The target is a gamma-butyrobetaine hydroxylase-like N-terminal domain-containing protein from Burkholderiaceae. Its binding site consists mostly of strands and neighboring loops.

Target sequence: MKWPSEVRLDRGARVLTLRWPDGNELTIGHAQLREACPCAECRRLRLGGDVVRAAQGLTVTDLQSMGYGMQIVFSDGHARGIYPWTYLAQLA

Starting binder, a 124-residue nanobody: QVQLVESGGGLVQAGGSLRLSCAASRYTLSTNTVAWFRRAPGKEREFVAAISVGGGLTYYADSVKGRFTISRDHAKNTVSLQMNSLRPEDTAVYYCAIWRRSRGTIKVAEPDYWGQGTRVTVSA

Numbering is sequential along each chain, and every swap is in the binder. The nanobody's CDR3 loop pairs with the backbone of target S5, V7, L9 and L63, while CDR1 and CDR2 lie around target M66. All structures and changes in binding come from computation, and none has been checked by measurement.

Problem: Binder R103 forms a salt bridge with target D62, and binder K107 grazes target S5. Does R103I/K107N, in CDR3, tend to improve or spoil binding?

Solution: It is predicted to spoil it badly, so the starting design stays. The variant cannot be placed reliably on the target. Losing the salt bridge may matter, but neither swap is tested alone.

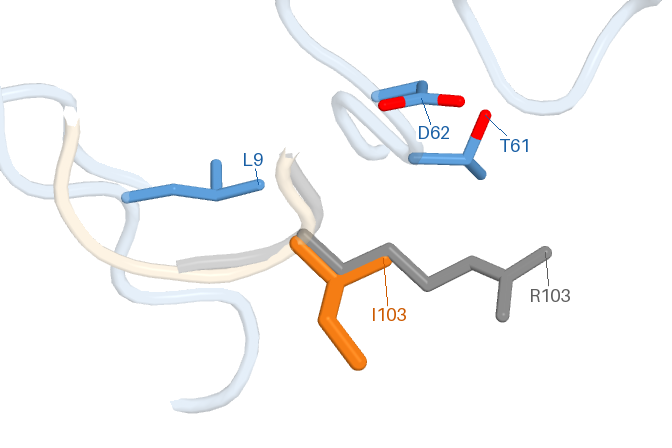
R103I beside target L9, T61 and D62, with the old side chain gray, the new one orange and target residues blue. Only one of the repeated predictions is pictured each time, with dashes for its possible hydrogen bonds; a bond that most other predictions lack is treated as absent in the text.

Problem: In CDR3, G104 and I106 make backbone hydrogen bonds with target L9 and V7, respectively, and I106 rests against target L63, Q64 and S65. Will the target be bound less tightly after G104D/I106V?

Solution: No, about equally tightly in the prediction, and the swaps are not kept. Both backbone bonds survive and valine still reaches target L63, which may be enough.

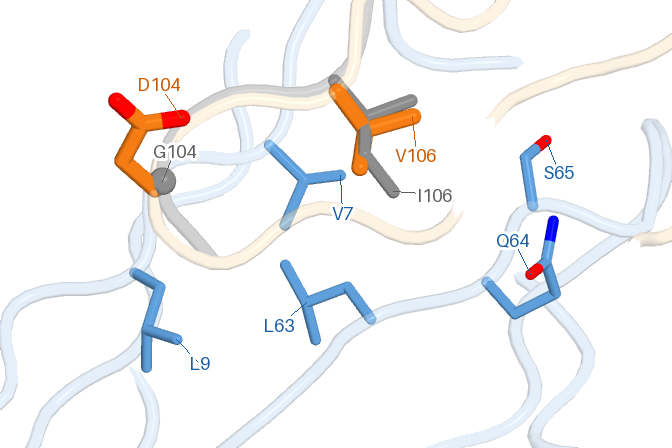
G104D/I106V with target V7, L9 and L63.

Problem: Binder R103 pairs with target D62, while V108 in CDR3 nestles among target W3, P4, S5 and W85 and bonds to the S5 backbone. Would R103S/V108I make the binder better?

Solution: Probably not; predicted binding is worse. No dependable structure emerges, so contacts cannot explain the loss.

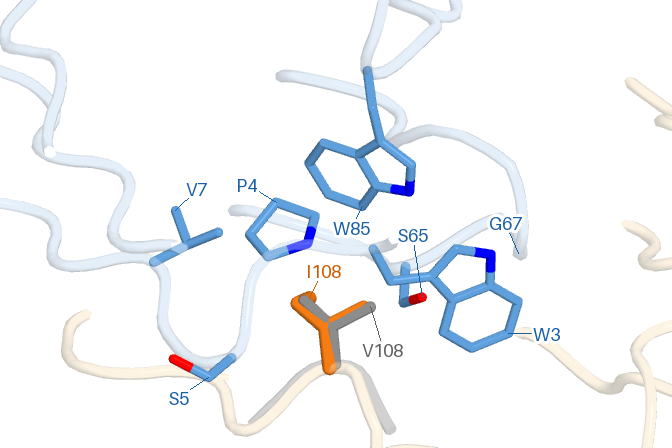
V108I among target W3, P4, S5 and W85.

Problem: Binder R103 offsets the charge of target D62, and binder I106 lies along target L63 to S65. Say whether R103Y/I106Y hurts or helps binding.

Solution: It hurts predicted binding greatly, leaving the binder's placement uncertain. The lost charge, the bulky rings or both could be responsible.

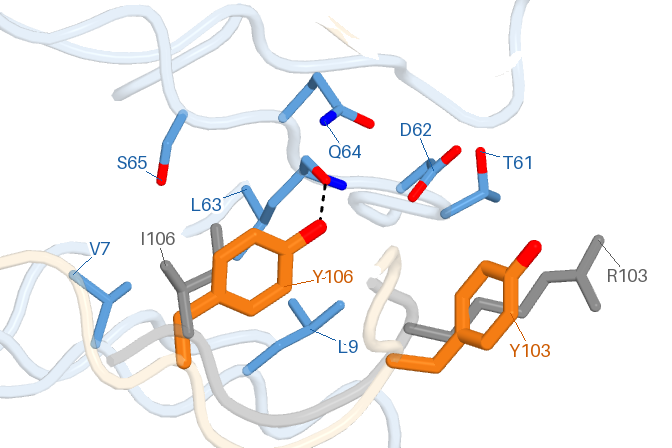
R103Y/I106Y near target V7, D62 and L63.

Problem: Y59 in CDR2 leans on target Y68, and binder I106 covers target L63 to S65. Any binding benefit from Y59L/I106H?

Solution: None. It is a predicted liability, with no trustworthy complex. Removing an aromatic contact or making position 106 more polar might each cost something.

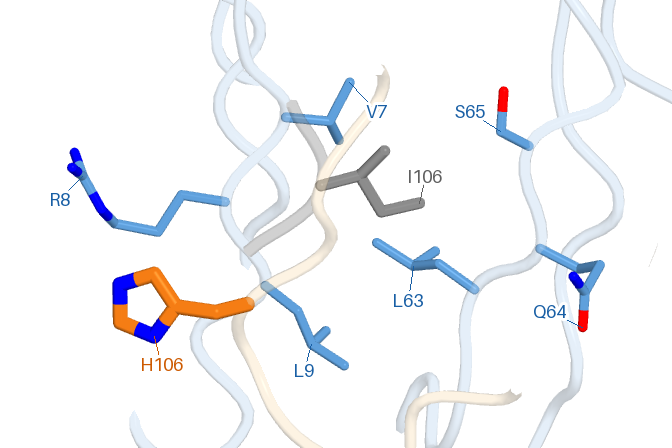
I106H, laid onto the earlier design's pose, near target V7, L63 and S65.

Problem: W99 in CDR3 bonds through its backbone to target Q64 and lies against target S65 and G67; binder R103 pairs with target D62. True or false: W99D/R103N binds less tightly than the best design so far.

Solution: True, far less tightly by prediction. The new contacts are uncertain, but losing a broad ring and shifting the loop's charge toward negative near target D62 are plausible causes.

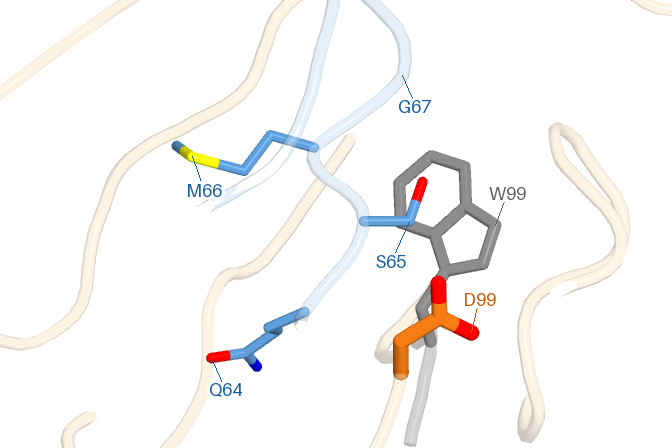
W99D beside target Q64 to G67.

Problem: Binder I106 bonds to the backbone of target V7 and touches target L63, Q64 and S65. Does I106Y alone tend to improve or spoil binding?

Solution: It is predicted to spoil it severely, and no reliable arrangement is found. Tyrosine may be too large here, which could also account for the result of R103Y/I106Y.

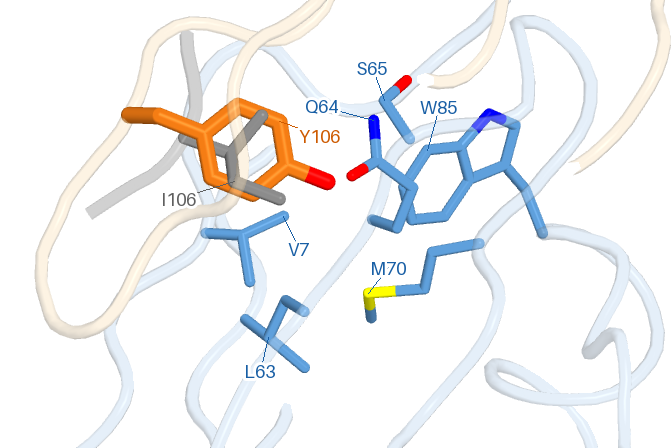
I106Y among target V7, L63, M70 and W85.

Problem: Binder Y59 meets target Y68, and T105 in CDR3 meets target E6. Will the target be bound less tightly after Y59L/T105H?

Solution: Yes, much less tightly in the model, with no clear binding geometry. Both variants carrying Y59L fare poorly, hinting that the ring matters, though neither isolates it.

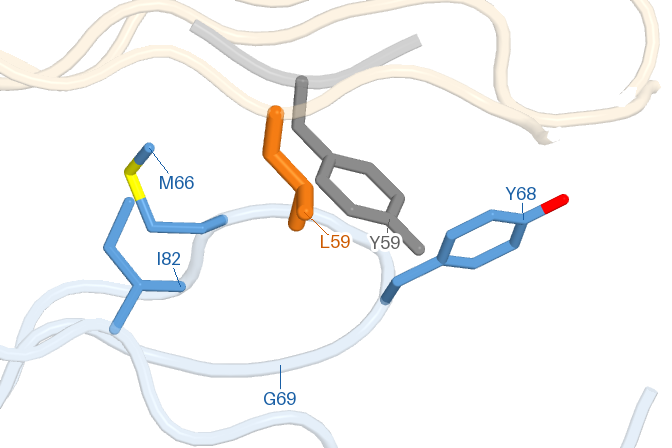
Y59L near target M66, Y68 and I82.

Problem: Binder V108 fits against target W3, P4, S5 and W85. Would V108I alone make the binder better?

Solution: Probably not; computed binding is weaker. Isoleucine keeps the backbone bond to target S5 and reaches target V7, but stops packing against P4 and S5. Its extra carbon may disturb a snug fit, despite new contacts from binder L57 and W99.

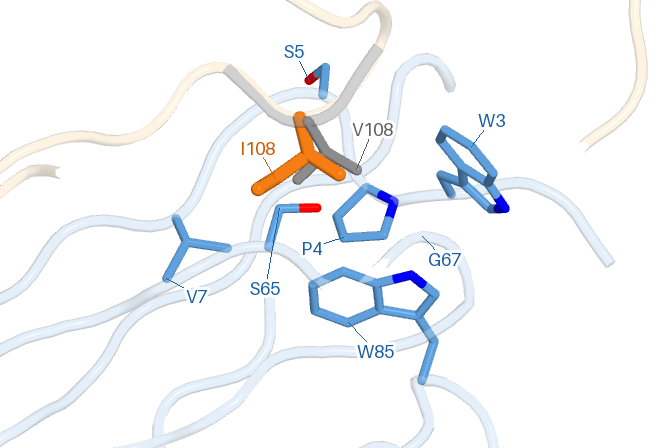
V108I with target W3, P4, S5, V7 and W85.

Problem: Binder W99 covers target S65 and G67, and binder R103 bridges to target D62. Say whether W99Q/R103M hurts or helps binding.

Solution: It hurts, by a large predicted margin, and the complex is unresolved. No acid is introduced this time, which suggests that losing the ring, the arginine or both is costly in itself.

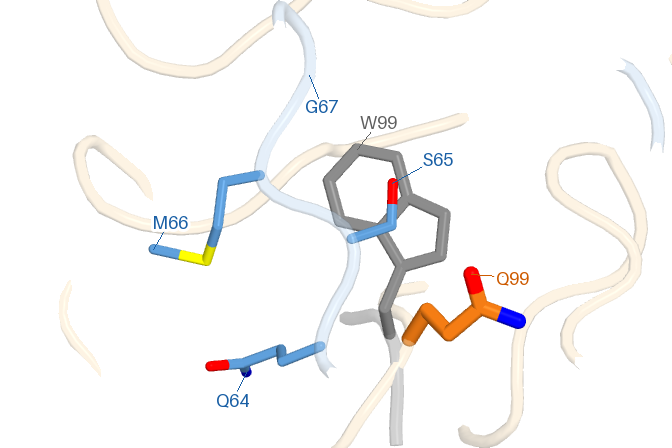
W99Q beside target Q64 to G67.

Problem: Binder I106 sits against target L63 to S65, and binder V108 against target W3 to S5 and W85. Any binding benefit from I106R/V108F?

Solution: None; it is predicted to weaken binding. There is no dependable model to inspect, but both larger side chains could crowd the paired backbones.

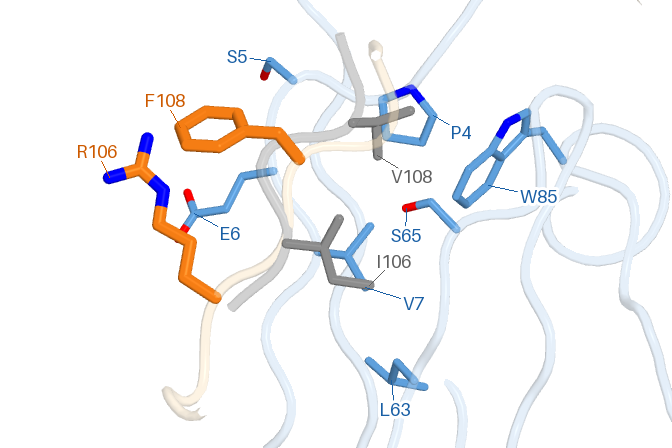
I106R/V108F near target P4, V7, L63 and W85.

Problem: T33 in CDR1 touches target Q64 and M66 and bonds to the target S65 backbone; G55 in CDR2 has no steady partner. True or false: T33S/G55L binds less tightly than the best design so far.

Solution: False; it is predicted to bind more tightly and becomes the best design so far. Binder S33 keeps the packing but loses the hydrogen bond, while L55 reaches target R80. Leucine against the arginine's hydrocarbon stem may supply the gain, though the swaps are not separated.

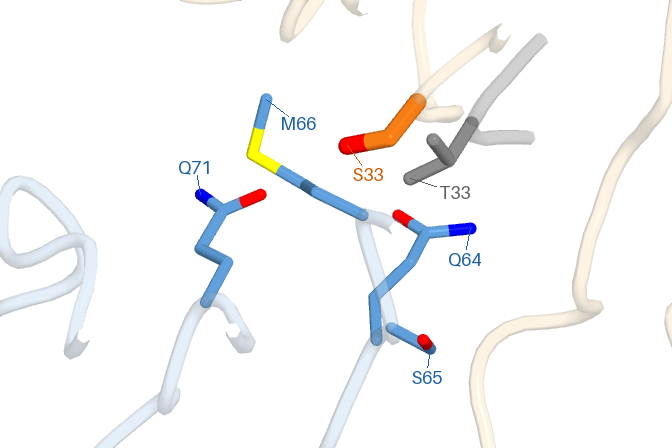
T33S beside target Q64, S65 and M66.

Problem: R101 in CDR3 lies against target D62. Does R101E tend to improve or spoil binding?

Solution: It tends to spoil it in the prediction and is dropped. Glutamate puts a negative charge near target D62, so repulsion is the likely reason. Hydrogen bonding to target Q64 also shifts from binder W99 to S33.

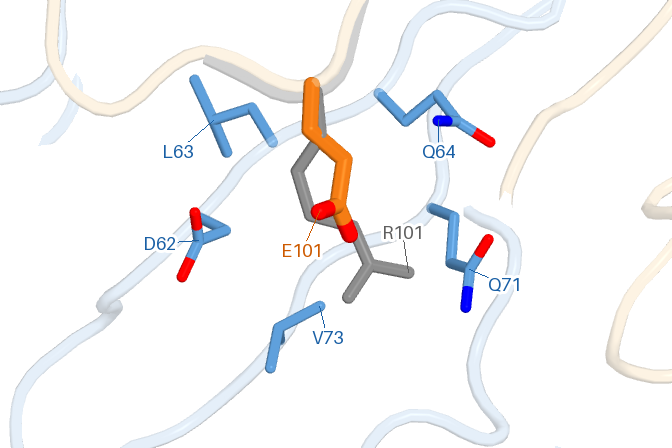
R101E near target D62, Q64 and V73.

Problem: S52 in CDR2 touches target M66, and R100 in CDR3 only brushes target L63 and Q64. Will the target be bound less tightly after S52I/R100L?

Solution: Yes, modelled binding is weaker, although binder I52 adds contacts with target Q71 and I82. Isoleucine may cover the glutamine's amide without offering a hydrogen bond, or R100L may unsettle CDR3.

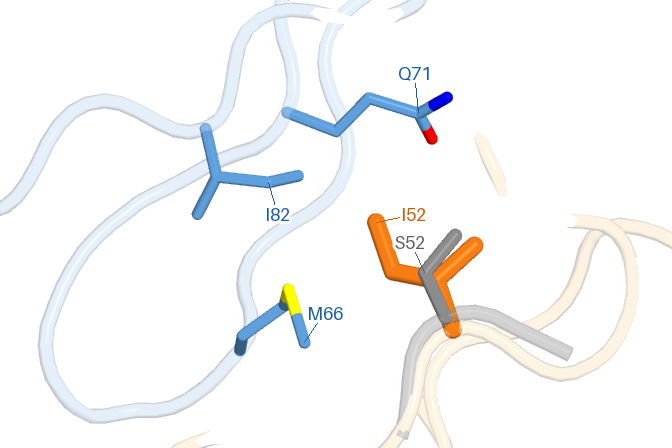
S52I with target M66, Q71 and I82.

Problem: Binder S52 still rests against target M66. Would S52N make the binder better?

Solution: Probably, yes; predicted binding improves, and the swap is carried forward. Asparagine touches target M66 and I82 and hydrogen-bonds to target Q71, so its amide seems to suit this partly polar patch. Binder S33 regains its bond to target S65, and binder R101 also bonds to Q71.

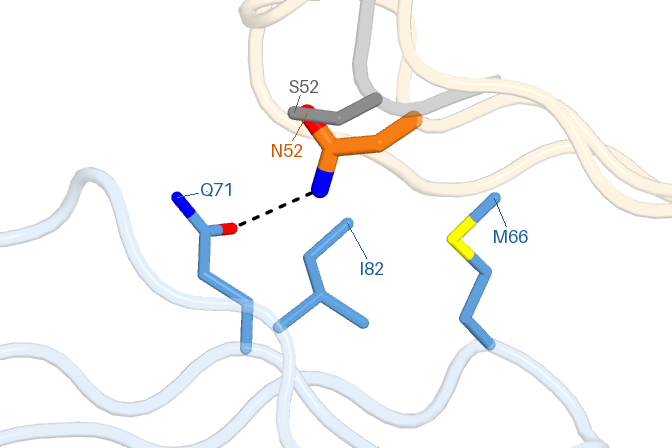
S52N with target M66, Q71 and I82.

Problem: Binder G104 pairs with the backbone of target L9, and binder I106 now sits among target V7, L63 and S65. Say whether G104D/I106Y hurts or helps binding.

Solution: It hurts sharply in the prediction. Both positions keep their backbone bonds, and tyrosine bonds to target S65, but it loses target L63, while binder V108 loses target W3. Given its earlier result alone, I106Y is the likelier cause.

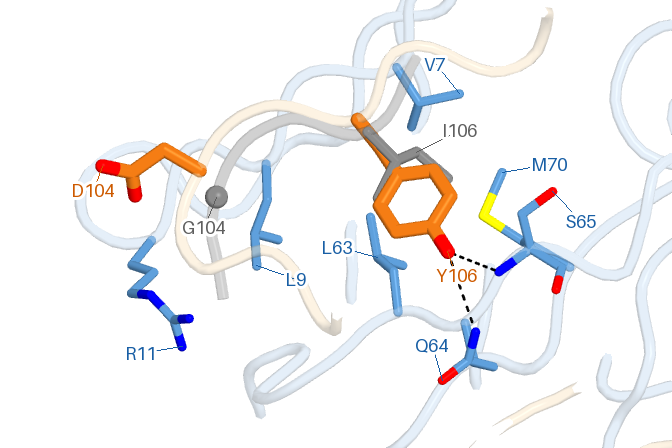
G104D/I106Y near target V7, L9, L63 and S65.

Problem: In CDR3, K107 skims target S5, and A109 makes no lasting contact. Any binding benefit from K107Y/A109L?

Solution: Yes, a predicted benefit, making this the best design so far. Binder Y107 lies against target E6, binder L109 and Y59 meet target W3, and binder N52 gains a bond to target Q64. Covering more surface probably helps, though neither swap can take sole credit.

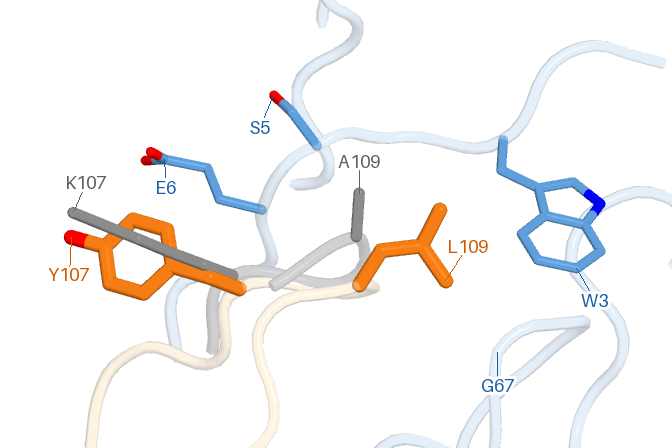
K107Y/A109L beside target W3, S5 and E6.

Problem: Binder R100 makes only glancing contact with target L63 and Q64. True or false: R100K binds less tightly than the best design so far.

Solution: False; computed binding is roughly equal, and R100 stays. Lysine keeps the charge and is just as peripheral, which probably explains the tie.

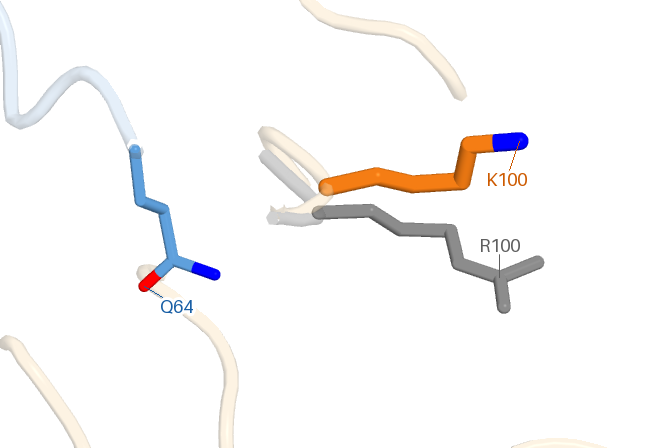
R100K near target Q64.

Problem: N32 in CDR1 grazes target Q64, and binder L55 rests on target R80 and I82. Does N32S/L55G tend to improve or spoil binding?

Solution: It is predicted to spoil it greatly. Binder S32 remains marginal, G55 has no steady contact, and binder T31 and S33 lose hydrogen bonds to target Q64. This fits a useful role for leucine, although N32S may also disturb CDR1.

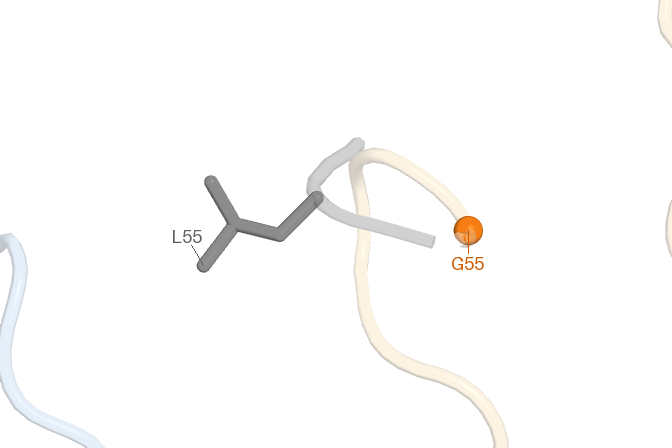
L55G, with the old binder laid onto the new pose and no target residue close enough to draw.

The best design overall carries T33S/S52N/G55L/K107Y/A109L. It is predicted to bind far better than the start, and its interface is modelled with confidence.

Final sequence: QVQLVESGGGLVQAGGSLRLSCAASRYTLSTNSVAWFRRAPGKEREFVAAINVGLGLTYYADSVKGRFTISRDHAKNTVSLQMNSLRPEDTAVYYCAIWRRSRGTIYVLEPDYWGQGTRVTVSA

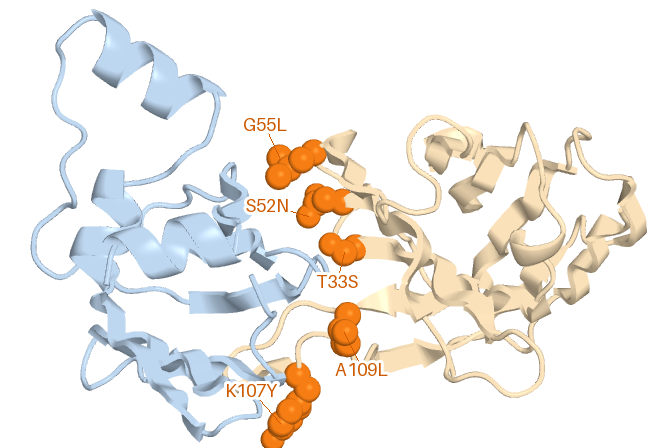
The final complex, with the target pale blue, the binder pale orange and side chains that differ from the start as orange spheres.

The predictions favor a binder whose CDR3 backbone, at positions 102, 104, 106 and 108, pairs with target L63, L9, V7 and S5. Compact, branched side chains suit this stretch: isoleucine or valine at 106, and valine at 108. Beside them, binder Y107 and L109 together extend the interface over target E6 and W3. In CDR1 and CDR2, the predictions favor small polar residues at 33 and 52 for hydrogen bonds around target Q64 and Q71, especially asparagine at 52, and probably leucine at 55 against target R80 and I82.

Binder W99, Y59 and R103 look worth keeping, although each is only changed alongside another swap, and R103 ends up near the like charge of target R11 without its original salt bridge. The predictions argue against bulky residues at binder 106, enlarging 108, and a negative charge at 101 facing target D62.